# Fitting a helical minibinder to a PaaI family thioesterase

The starting design was an 83-residue minibinder that rested two helices against its target, a PaaI family thioesterase from Pseudomonadota. All structures and binding effects described here came from computation rather than measurement.

Target sequence: MANPADIVPFAKLTGIEIQTLEKDRVVGTLTVRSEICNIASGPAASIHGGALMTFADALGAFGAFQNLPEGCEASTTSESKTNFLSHAPIGSVLTGEAVPLKVGKRLSVWQTKITREDGELVAVVTQSQIYL

Starting binder sequence: HSEEEEILLEAVEKIRKFLEMVLELLEKGDESVSREDWKAMYYRVRFYKKFLKYLIKHGFPPAEEAYKLAEKALKMLEERLKQ

Predicted starting complex, target first:
């Protein structure tokens, strides 16, 4: 099955894969590689905060686009807040789950929880998507 | 810029191949495909149709063939999910 993340070059570059893409639930995975870490190698290497932000932005944006109102052509992130809660070492496979807090005619708001394989919460992101 | 066009062409080609696979499954009426799998395909096709429409509106004609396949597949998936 084709990976929807491939249509966004930056999402493809990070290695985001979309598993579920429904109207009210978007689930993706991201493997922590050295290229998206704060330090290139070693036991201290962990996913960069910017990569976590990118992961959540992609999931929320796909969710918003799945809910694109009639008469609108696209959506864009107008606000995003990230709480960084735990580290994720190199080699981890992270799961992100985005769900809508609100889907309106002019905007939608999405919350994404990013977890490690053991279920620990790595980050929580709330973002607003403006419909254009 | 030909590099950006190549990236879009590759993405549209992958989408087209996926849509052809979905249409083949629908036309065969393969009963081994679960309702959950049909539903997953439905949401994927629905998403890709919107993306292909966006590409066509912004001057990317190579998306037109895939868009027609997406329209056909979506209608057939909607009908199957009523059952």
């Amino acid at each position: 099955m084709a990976n929807p993340a491939d249509i966004v070059p930056f999402a493809k570059l990070t290695g985001i894969e979309i598993q579920t893409l429904e109207k009210d639930r978007v689930v993706g995975t991201l493997t922590v590689r050295s290229e998206i870490c704060n330090i290139a190698s070693g036991p201290a290497a962990s996913i960069h905060g910017g990569a976590l932000m990118t992961f959540a932005d992609a999931l929320g944006a796909f969710g918003a686009f799945q809910n694109l109102p009639e008469g609108c052509e696209a959506s864009t992130t107008s606000e995003s807040k990230t709480n960084f809660l735990s580290h994720a070492p190199i080699g981890s496979v992270l799961t992100g789950e985005a769900v809508p807090l609100k889907v309106g005619k002019r905007l939608s708001v999405w919350q994404t929880k990013i977890t490690r394989e053991d279920g620990e919460l790595v980050a929580v992101v709330t973002q607003s998507q403006i419909y254009l | 810029h030909s590099e950006e066009e190549e990236i879009l062409l590759e993405a549209v080609e992958k989408i087209r191949k996926f849509l052809e696979m979905v249409l083949e499954l629908l036309e065969k009426g393969d009963e081994s495909v679960s309702r959950e799998d049909w539903k997953a395909m439905y949401y994927r096709v629905r998403f890709y149709k919107k993306f292909l429409k966006y590409l066509i509106k912004h001057g990317f004609p190579p998306a037109e063939e895939a868009y027609k396949l997406a329209e056909k597949a979506l209608k057939m998936l909607e009908e199957r999910l009523k059952q």

The binder's second helix supplied most of the interface. At its centre, Phe47 sat in a largely hydrophobic pocket formed by target Pro4, Ile7, Leu21, Phe62, Phe65 and Gln66. On one side, binder Arg44, Tyr48 and Phe51 covered the target's N-terminal segment. On the other, binder Tyr43 and Arg46 lay against target Glu22 and Lys23 and hydrogen-bonded to target Gln66, while binder Lys50 rested on target Phe65 and Gln66. From the binder's first helix, Phe18 reached target Met1, and Lys14 formed a salt bridge with target Asp6.

## Round 1: Ile15Gln

In the model, Ile15Gln appeared to leave the binder worse at binding. Both side chains only grazed target Ile7, and binder Arg44 even gained a hydrogen bond to the backbone of target Gln19, so the contacts did not explain the decline. The starting design remained the incumbent, the best design so far.

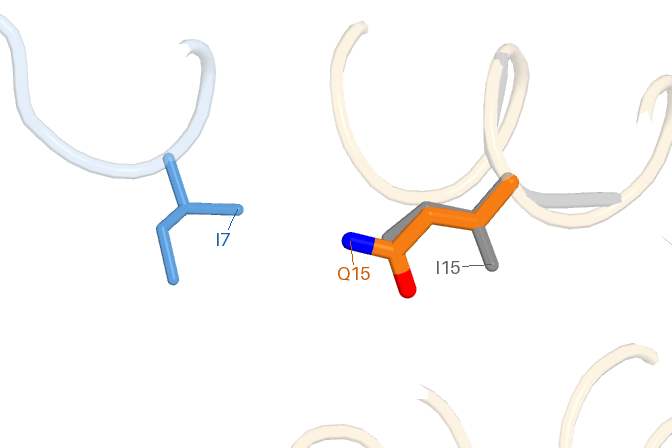
Ile15Gln beside target Ile7, with the old side chain in gray, the new one in orange and the target residue in blue. In every panel, a dashed line is a polar contact in that particular model; only those that persist from model to model count as bonds in the text.

## Round 2: Ala40Lys + Met41Phe

Predicted affinity improved with Ala40Lys + Met41Phe. Neither original residue had kept a steady hold on the target. Now Phe41 packed against target Met1, and Lys40 brushed it. Elsewhere, binder Ala11 met target Ile7, and binder Arg44 bonded to the backbone of target Gln19. An aromatic ring is a good partner for methionine, although neither mutation was tested alone. Both were carried forward.

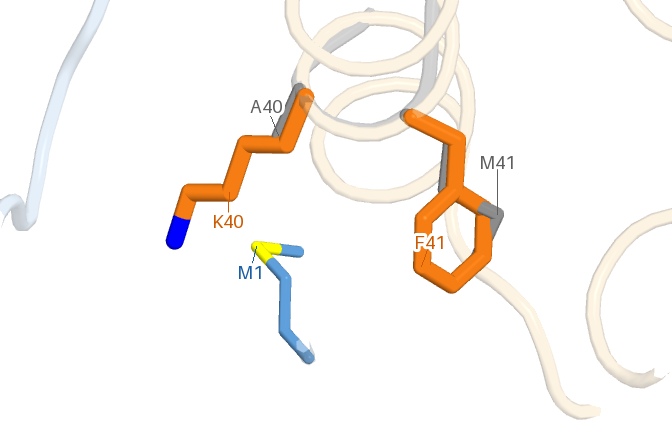
Ala40Lys + Met41Phe beside target Met1.

## Round 3: Ile15Thr + Tyr48Ile + Lys50Arg

Against the incumbent, Ile15Thr + Tyr48Ile + Lys50Arg lost heavily on predicted affinity. The variant could not be placed reliably, leaving only the old contacts to reason from. Binder Tyr48 had covered target Ala2 and Pro4 and hydrogen-bonded to that alanine's backbone, and isoleucine has neither its ring nor its hydroxyl. The other mutations may also have mattered, since Lys50 had leaned on target Phe65 and Ile15 had skimmed target Ala2 and Ile7. None was kept.

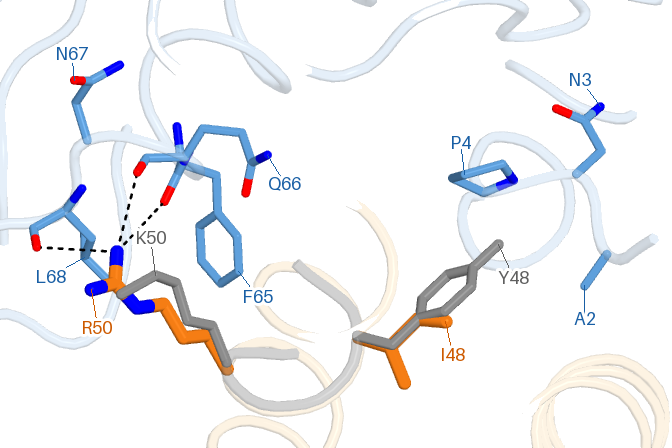
Tyr48Ile + Lys50Arg with target Ala2, Pro4, Phe65 and Gln66.

## Round 4: Ile15Thr + Phe47Tyr + Lys50Ser

For Ile15Thr + Phe47Tyr + Lys50Ser, the prediction was sharply reduced binding. No trustworthy pose emerged. Tyrosine would bring a hydroxyl into the mostly nonpolar pocket that held Phe47, a costly burial without a bonding partner, and serine lacks the long chain that Lys50 laid on target Phe65. These possible costs could not be separated from that of Ile15Thr. The incumbent stood.

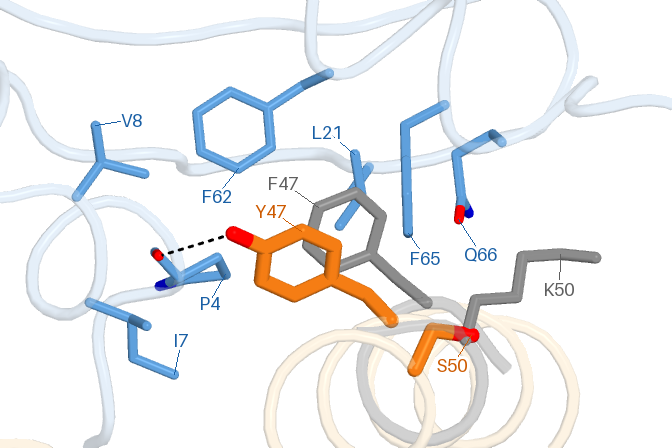
Phe47Tyr + Lys50Ser among target Pro4, Ile7, Leu21, Phe62, Phe65 and Gln66.

## Round 5: Glu4Ser + Tyr43Glu + Phe47Tyr

Following Glu4Ser + Tyr43Glu + Phe47Tyr, the binder was expected to bind far more weakly. Its position on the target was again uncertain. Binder Glu4 had made no lasting contact, whereas Tyr43 had covered target Glu22 and Lys23. Phe47Tyr was shared with the previous round, which cast suspicion on the added hydroxyl without isolating it. The variant was dropped.

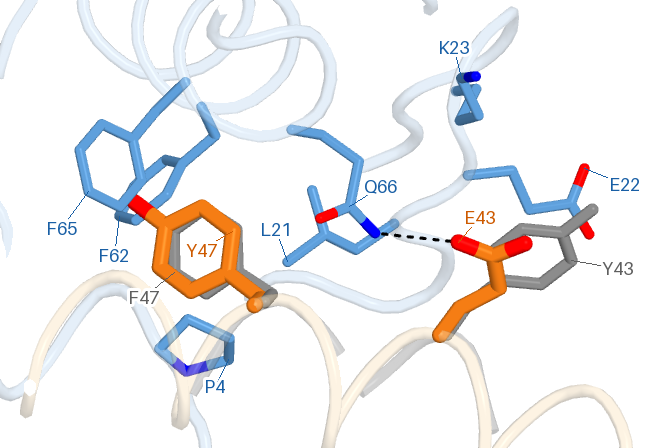
Tyr43Glu + Phe47Tyr with target Leu21, Glu22, Lys23, Phe62 and Gln66.

## Round 6: Glu4Gln + Phe41Thr + Lys50Asn

With Glu4Gln + Phe41Thr + Lys50Asn, modelled binding was much looser. Binder position 4 stayed off the target and Asn50 still touched target Phe65, but Thr41 gave up the packing on target Met1. Binder Arg46 also lost its contact with target Lys23 and a hydrogen bond to target Gln66. Thinner contact on both flanks of the pocket plausibly contributed, and the incumbent stayed.

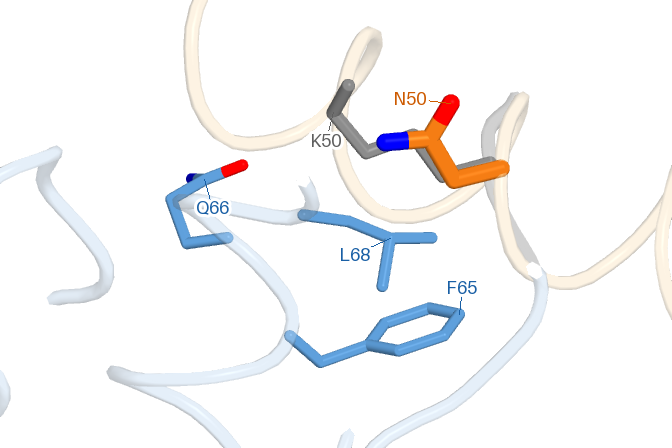
Lys50Asn beside target Phe65, Gln66 and Leu68.

## Round 7: Lys14Arg

Lys14Arg appeared to make the binder worse at binding in the model. Like lysine, arginine formed a salt bridge with target Asp6 while lying near the positive charge of target Lys12. The contacts gave no reason for the difference, and lysine was retained.

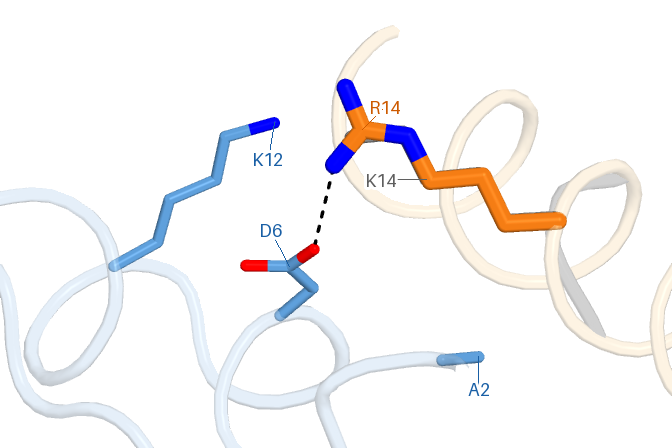
Lys14Arg with target Ala2, Asp6 and Lys12.

## Round 8: Lys57Arg

Computed affinity rose over the incumbent's with Lys57Arg. Lysine had scarcely reached target Glu73, whereas arginine packed against it, and binder Lys50 regained contact with target Gln66. Arginine's longer reach and broad, positively charged end probably suited this acidic edge of the site. The mutation was carried forward.

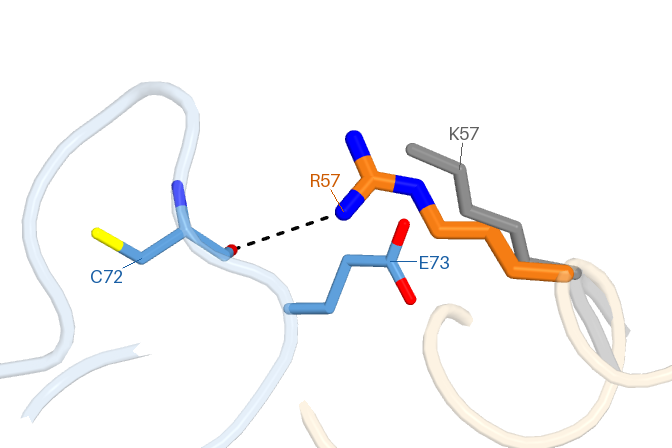
Lys57Arg beside target Cys72 and Glu73.

## Round 9: Phe51Ala

The Phe51Ala variant lost to the incumbent on predicted affinity. The ring had packed against target Ile7, but alanine only brushed that residue and target Phe65. Binder Phe47 lost its own contact with target Ile7 too, suggesting that bulk at position 51 helped seat the neighbouring ring. Phe51 was retained.

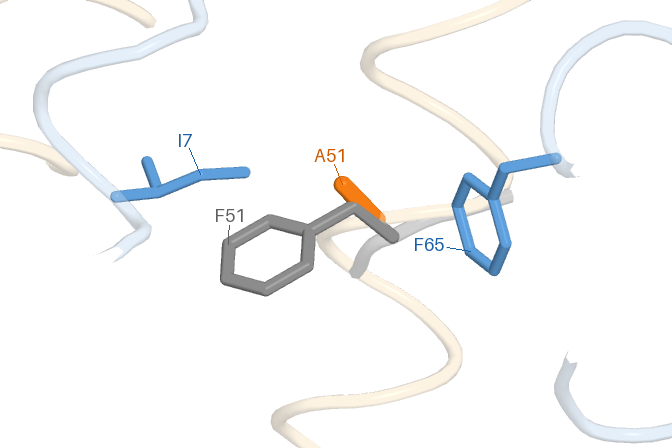
Phe51Ala with target Ile7 and Phe65.

## Round 10: Arg44Met + Tyr48Leu + Phe51Ala

The prediction for Arg44Met + Tyr48Leu + Phe51Ala was greatly reduced binding. Met44 packed against target Pro4 and Leu21 but surrendered arginine's hydrogen bonds to the backbone of target Ala2 and Gln19. Leu48 also lost a bond to target Ala2 and hardly reached target Pro4, while Ala51 again left target Ile7 poorly covered. The binder's first helix gained some packing but lost the salt bridge to target Asp6. The hold on the target's N-terminal segment seemed to have slackened, and the variant was discarded.

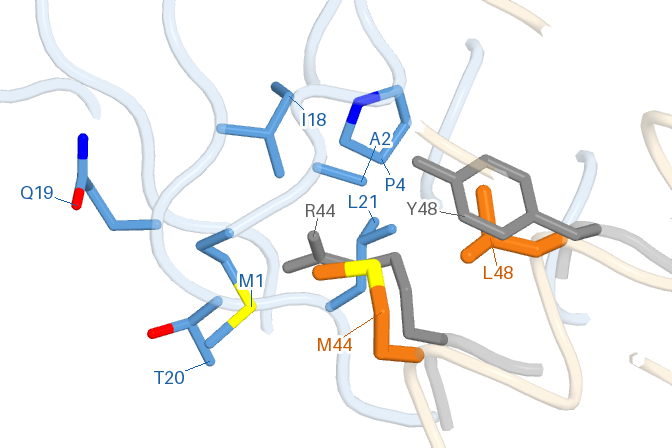
Arg44Met + Tyr48Leu with target Met1, Ala2, Pro4, Gln19 and Leu21.

## Round 11: Ala11Val + Tyr43Asp + Arg44Phe

After Ala11Val + Tyr43Asp + Arg44Phe, the binder was predicted to bind more strongly. Val11 packed against target Ile7, which alanine had only grazed. Phe44 traded arginine's hydrogen bonds for broad contact with target Pro4, Ile18, Gln19 and Leu21, and binder Phe18 picked up target Ala2. Asp43 lay against target Leu21 and Glu22 and kept the backbone hydrogen bond to target Gln66.

Better nonpolar packing may have outweighed the repulsion between binder Asp43 and target Glu22, but the credit belonged to the set. All three mutations entered the incumbent.

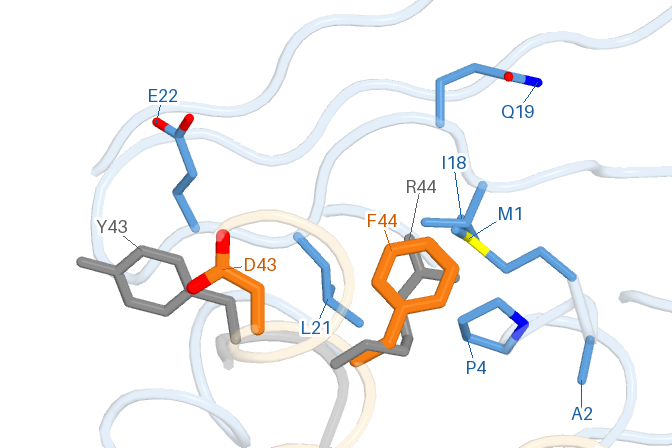
Tyr43Asp + Arg44Phe with target Pro4, Ile18, Gln19, Leu21 and Glu22.

## Round 12: Val11Tyr + Phe47Met + Phe51Leu

With Val11Tyr + Phe47Met + Phe51Leu, modelled binding was about as tight as the incumbent's. Met47 kept the pocket contacts except target Ile7, while Leu51 spread across target Pro4, Ile7, Phe62 and Phe65. Tyr11 lay along target Asn3, Asp6 and Ile7 and bonded to the asparagine's backbone. The pocket apparently accepted a flexible hydrophobic side chain in place of a ring, at least with these neighbours. Without a gain, the incumbent stayed.

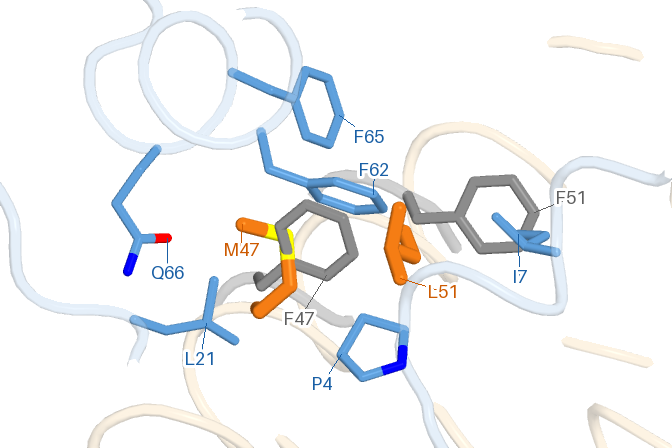
Phe47Met + Phe51Leu among target Pro4, Ile7, Leu21, Phe62, Phe65 and Gln66.

## Round 13: Ile15Gln + Leu26Ala

In the model, Ile15Gln + Leu26Ala left the binder far worse at binding. Position 15 still only skimmed target Ile7, and position 26 had no stable contact before or after. The losses fell on the binder's other helix, where Arg46 lost its bond to the backbone of target Gln66 and Arg57 left target Glu73. Binder Lys50 exchanged packing on target Gln66 for a hydrogen bond. Perhaps Ile15 and Leu26 supported the binder's own fold, and both were retained.

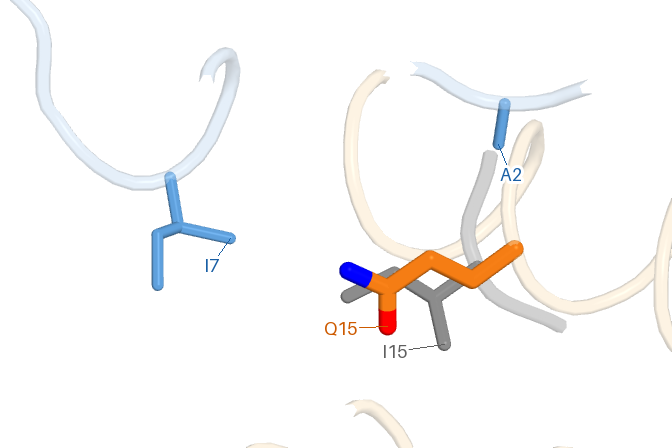
Ile15Gln near target Ala2 and Ile7.

## Round 14: Phe47Thr

Predicted affinity declined steeply with Phe47Thr. The ring had spanned the pocket from target Pro4 and Ile7 to target Phe62 and Phe65, and without it the binder found no dependable pose. Short, polar threonine presumably could not fill that space. As a lone mutation, this was the cleanest evidence that position 47 anchored the interface. It was not kept.

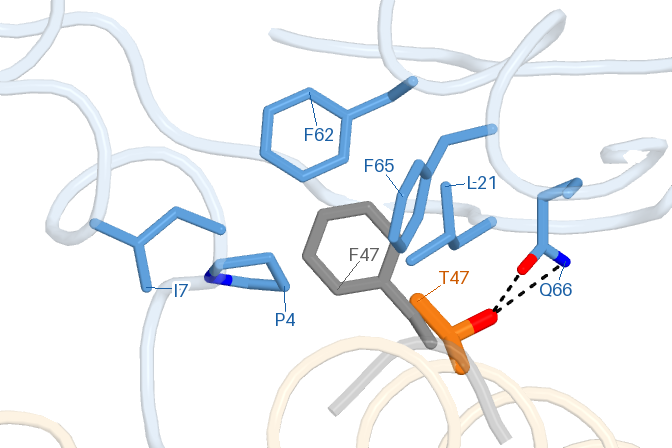
Phe47Thr with target Pro4, Ile7, Leu21, Phe62, Phe65 and Gln66.

## Round 15: Arg46His + Arg57Glu

Set against the incumbent, Arg46His + Arg57Glu lost on computed affinity. His46 escaped the like charge of target Lys23 but gave up packing on it, and bonded to target Gln66 without arginine's link to that residue's backbone. Glu57 replaced packing on target Glu73 with a close approach of negative charges, and binder Lys50 slipped off target Gln66. Repulsion at position 57 would fit round 8, though it was not isolated here. Both arginines stayed.

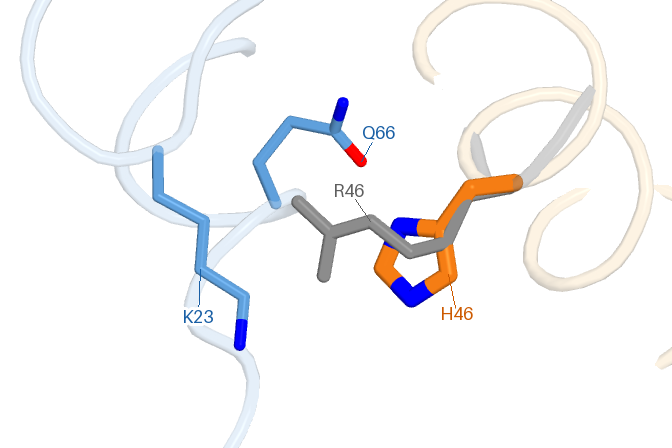
Arg46His with target Lys23 and Gln66.

## Round 16: Lys40Tyr + Phe47Arg + Phe51Met

For Lys40Tyr + Phe47Arg + Phe51Met, the predicted result was a large reduction in binding. The complex could not be modelled with confidence. Binder Lys40 had merely brushed target Gln19, while Phe47 and Phe51 had made central hydrophobic contacts. Burying arginine's charge beside target Leu21 and Phe62 would probably be expensive, whatever the other mutations did. The incumbent stood.

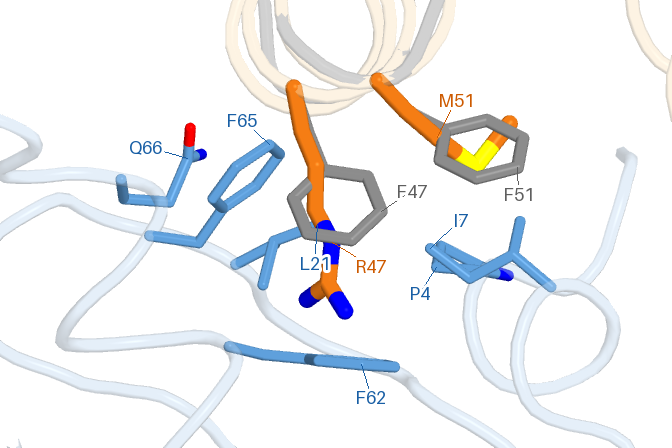
Phe47Arg + Phe51Met, with the variant laid onto the earlier design's pose, among target Pro4, Ile7, Leu21, Phe62, Phe65 and Gln66.

## Round 17: Ile15Leu + Phe18Gln + Phe44Leu

Following Ile15Leu + Phe18Gln + Phe44Leu, binding was expected to be much weaker. Gln18 stayed on target Met1 and Ala2 and added a hydrogen bond to the latter's backbone. Leu44, however, touched target Met1 and Pro4 and abandoned the target strand carrying Ile18, Gln19 and Leu21. Binder Leu15 and Val11 also lost touch with target Ile7. The reduced hydrophobic coverage was a plausible cause, and the set was dropped.

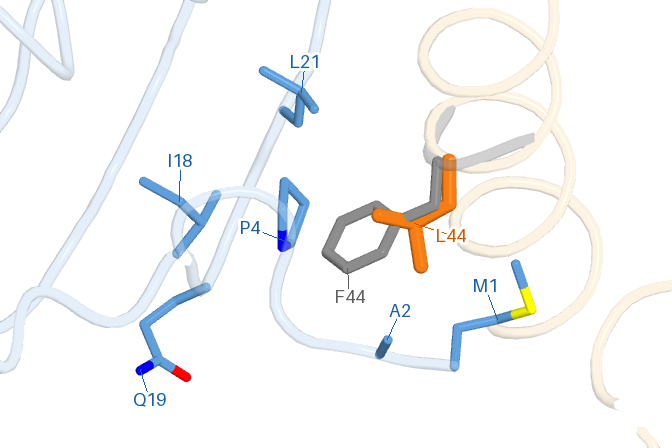
Phe44Leu with target Met1, Pro4, Ile18, Gln19 and Leu21.

## Round 18: Lys14Arg + Phe44Leu + Arg57Leu

With Lys14Arg + Phe44Leu + Arg57Leu, the modelled binder held the target far more loosely. Arg14 reached target Met1 and restored the salt bridge to target Asp6, which the incumbent no longer made. But Leu44 kept only target Pro4, Leu57 lost target Glu73, and binder Asp43 lost its backbone bond to target Gln66. Leucine again seemed too small to reach the target's strand from position 44, although earlier rounds gave grounds to suspect each mutation. None was kept.

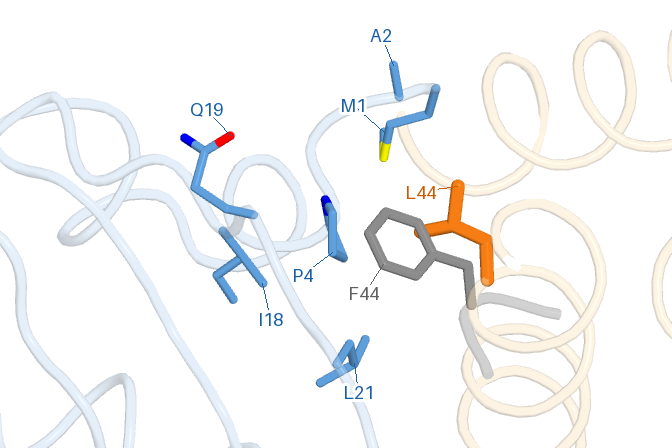
Phe44Leu alongside target Met1, Ala2, Pro4, Ile18, Gln19 and Leu21.

## Round 19: Val11His

Val11His appeared to leave the binder much worse at binding in the model. Histidine kept valine's contact with target Ile7 and added a hydrogen bond to the backbone of target Asp6. Farther away, binder Tyr48 lost its bond to target Ala2, and binder Arg57 came off target Glu73. Size alone was an unlikely explanation, since tyrosine had been tolerated here with other mutations in round 12. Histidine may instead have shifted how the binder sat. Val11 was retained.

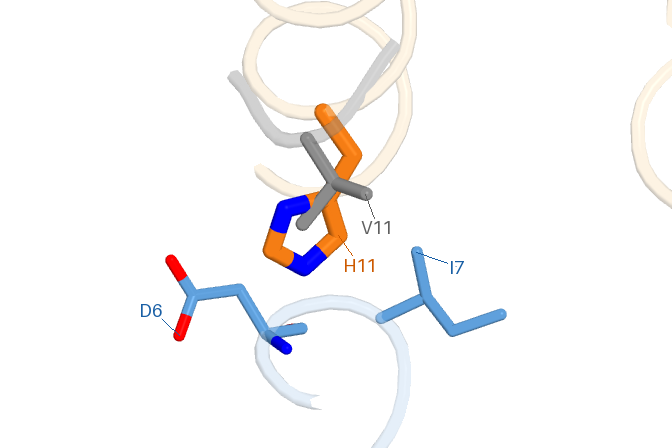
Val11His beside target Asp6 and Ile7.

## The final design

The best design overall was the incumbent from round 11, carrying Ala11Val + Ala40Lys + Met41Phe + Tyr43Asp + Arg44Phe + Lys57Arg. It was predicted to bind far better than the start, with a confidently modelled interface.

Final binder sequence: HSEEEEILLEVVEKIRKFLEMVLELLEKGDESVSREDWKKFYDFVRFYKKFLKYLIRHGFPPAEEAYKLAEKALKMLEERLKQ

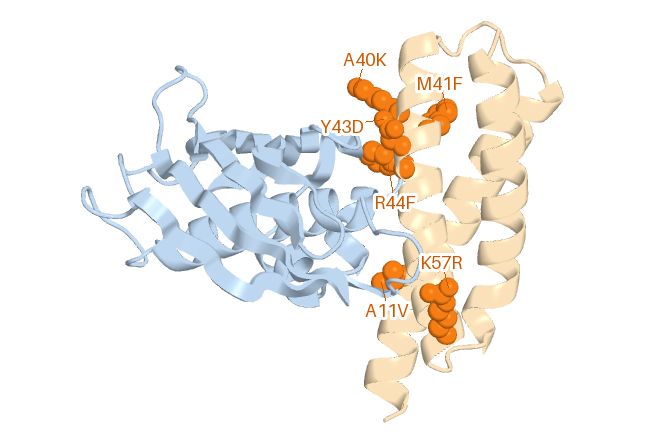
The whole final complex, with the target in pale blue, the binder in pale orange and the side chains that differ from the start as orange spheres.

## What this target wants from a binder

Above all, the predictions favored a large nonpolar side chain at binder position 47, in the pocket lined by target Pro4, Ile7, Leu21, Phe62, Phe65 and Gln66. Phenylalanine served, and methionine tied in one combination. Around it they favored hydrophobic bulk at position 51 and valine at 11, both on target Ile7, and phenylalanine at 44, reaching the target's strand. Binder Phe18, Phe41 and Tyr48 covered the target's N-terminus, with the tyrosine also bonding to its backbone. Several of these preferences rested on grouped mutations.

At the rim, the predictions favored arginine at binder position 57 against target Glu73, where binder His58 added a hydrogen bond and binder Tyr54 covered target Ala74. The best design also kept Arg46 and Lys50 against target Gln66, and lysine did better than arginine at position 14.

The predictions argued against threonine at binder position 47, alanine at 51 and histidine at 11. In combinations, they also disfavored tyrosine or arginine at 47, leucine at 44, loss of the ring at 41 or 48, and an acid at 57. Every variant that replaced binder Ile15 fared worse despite its marginal contact with the target, so they favored leaving that isoleucine in place.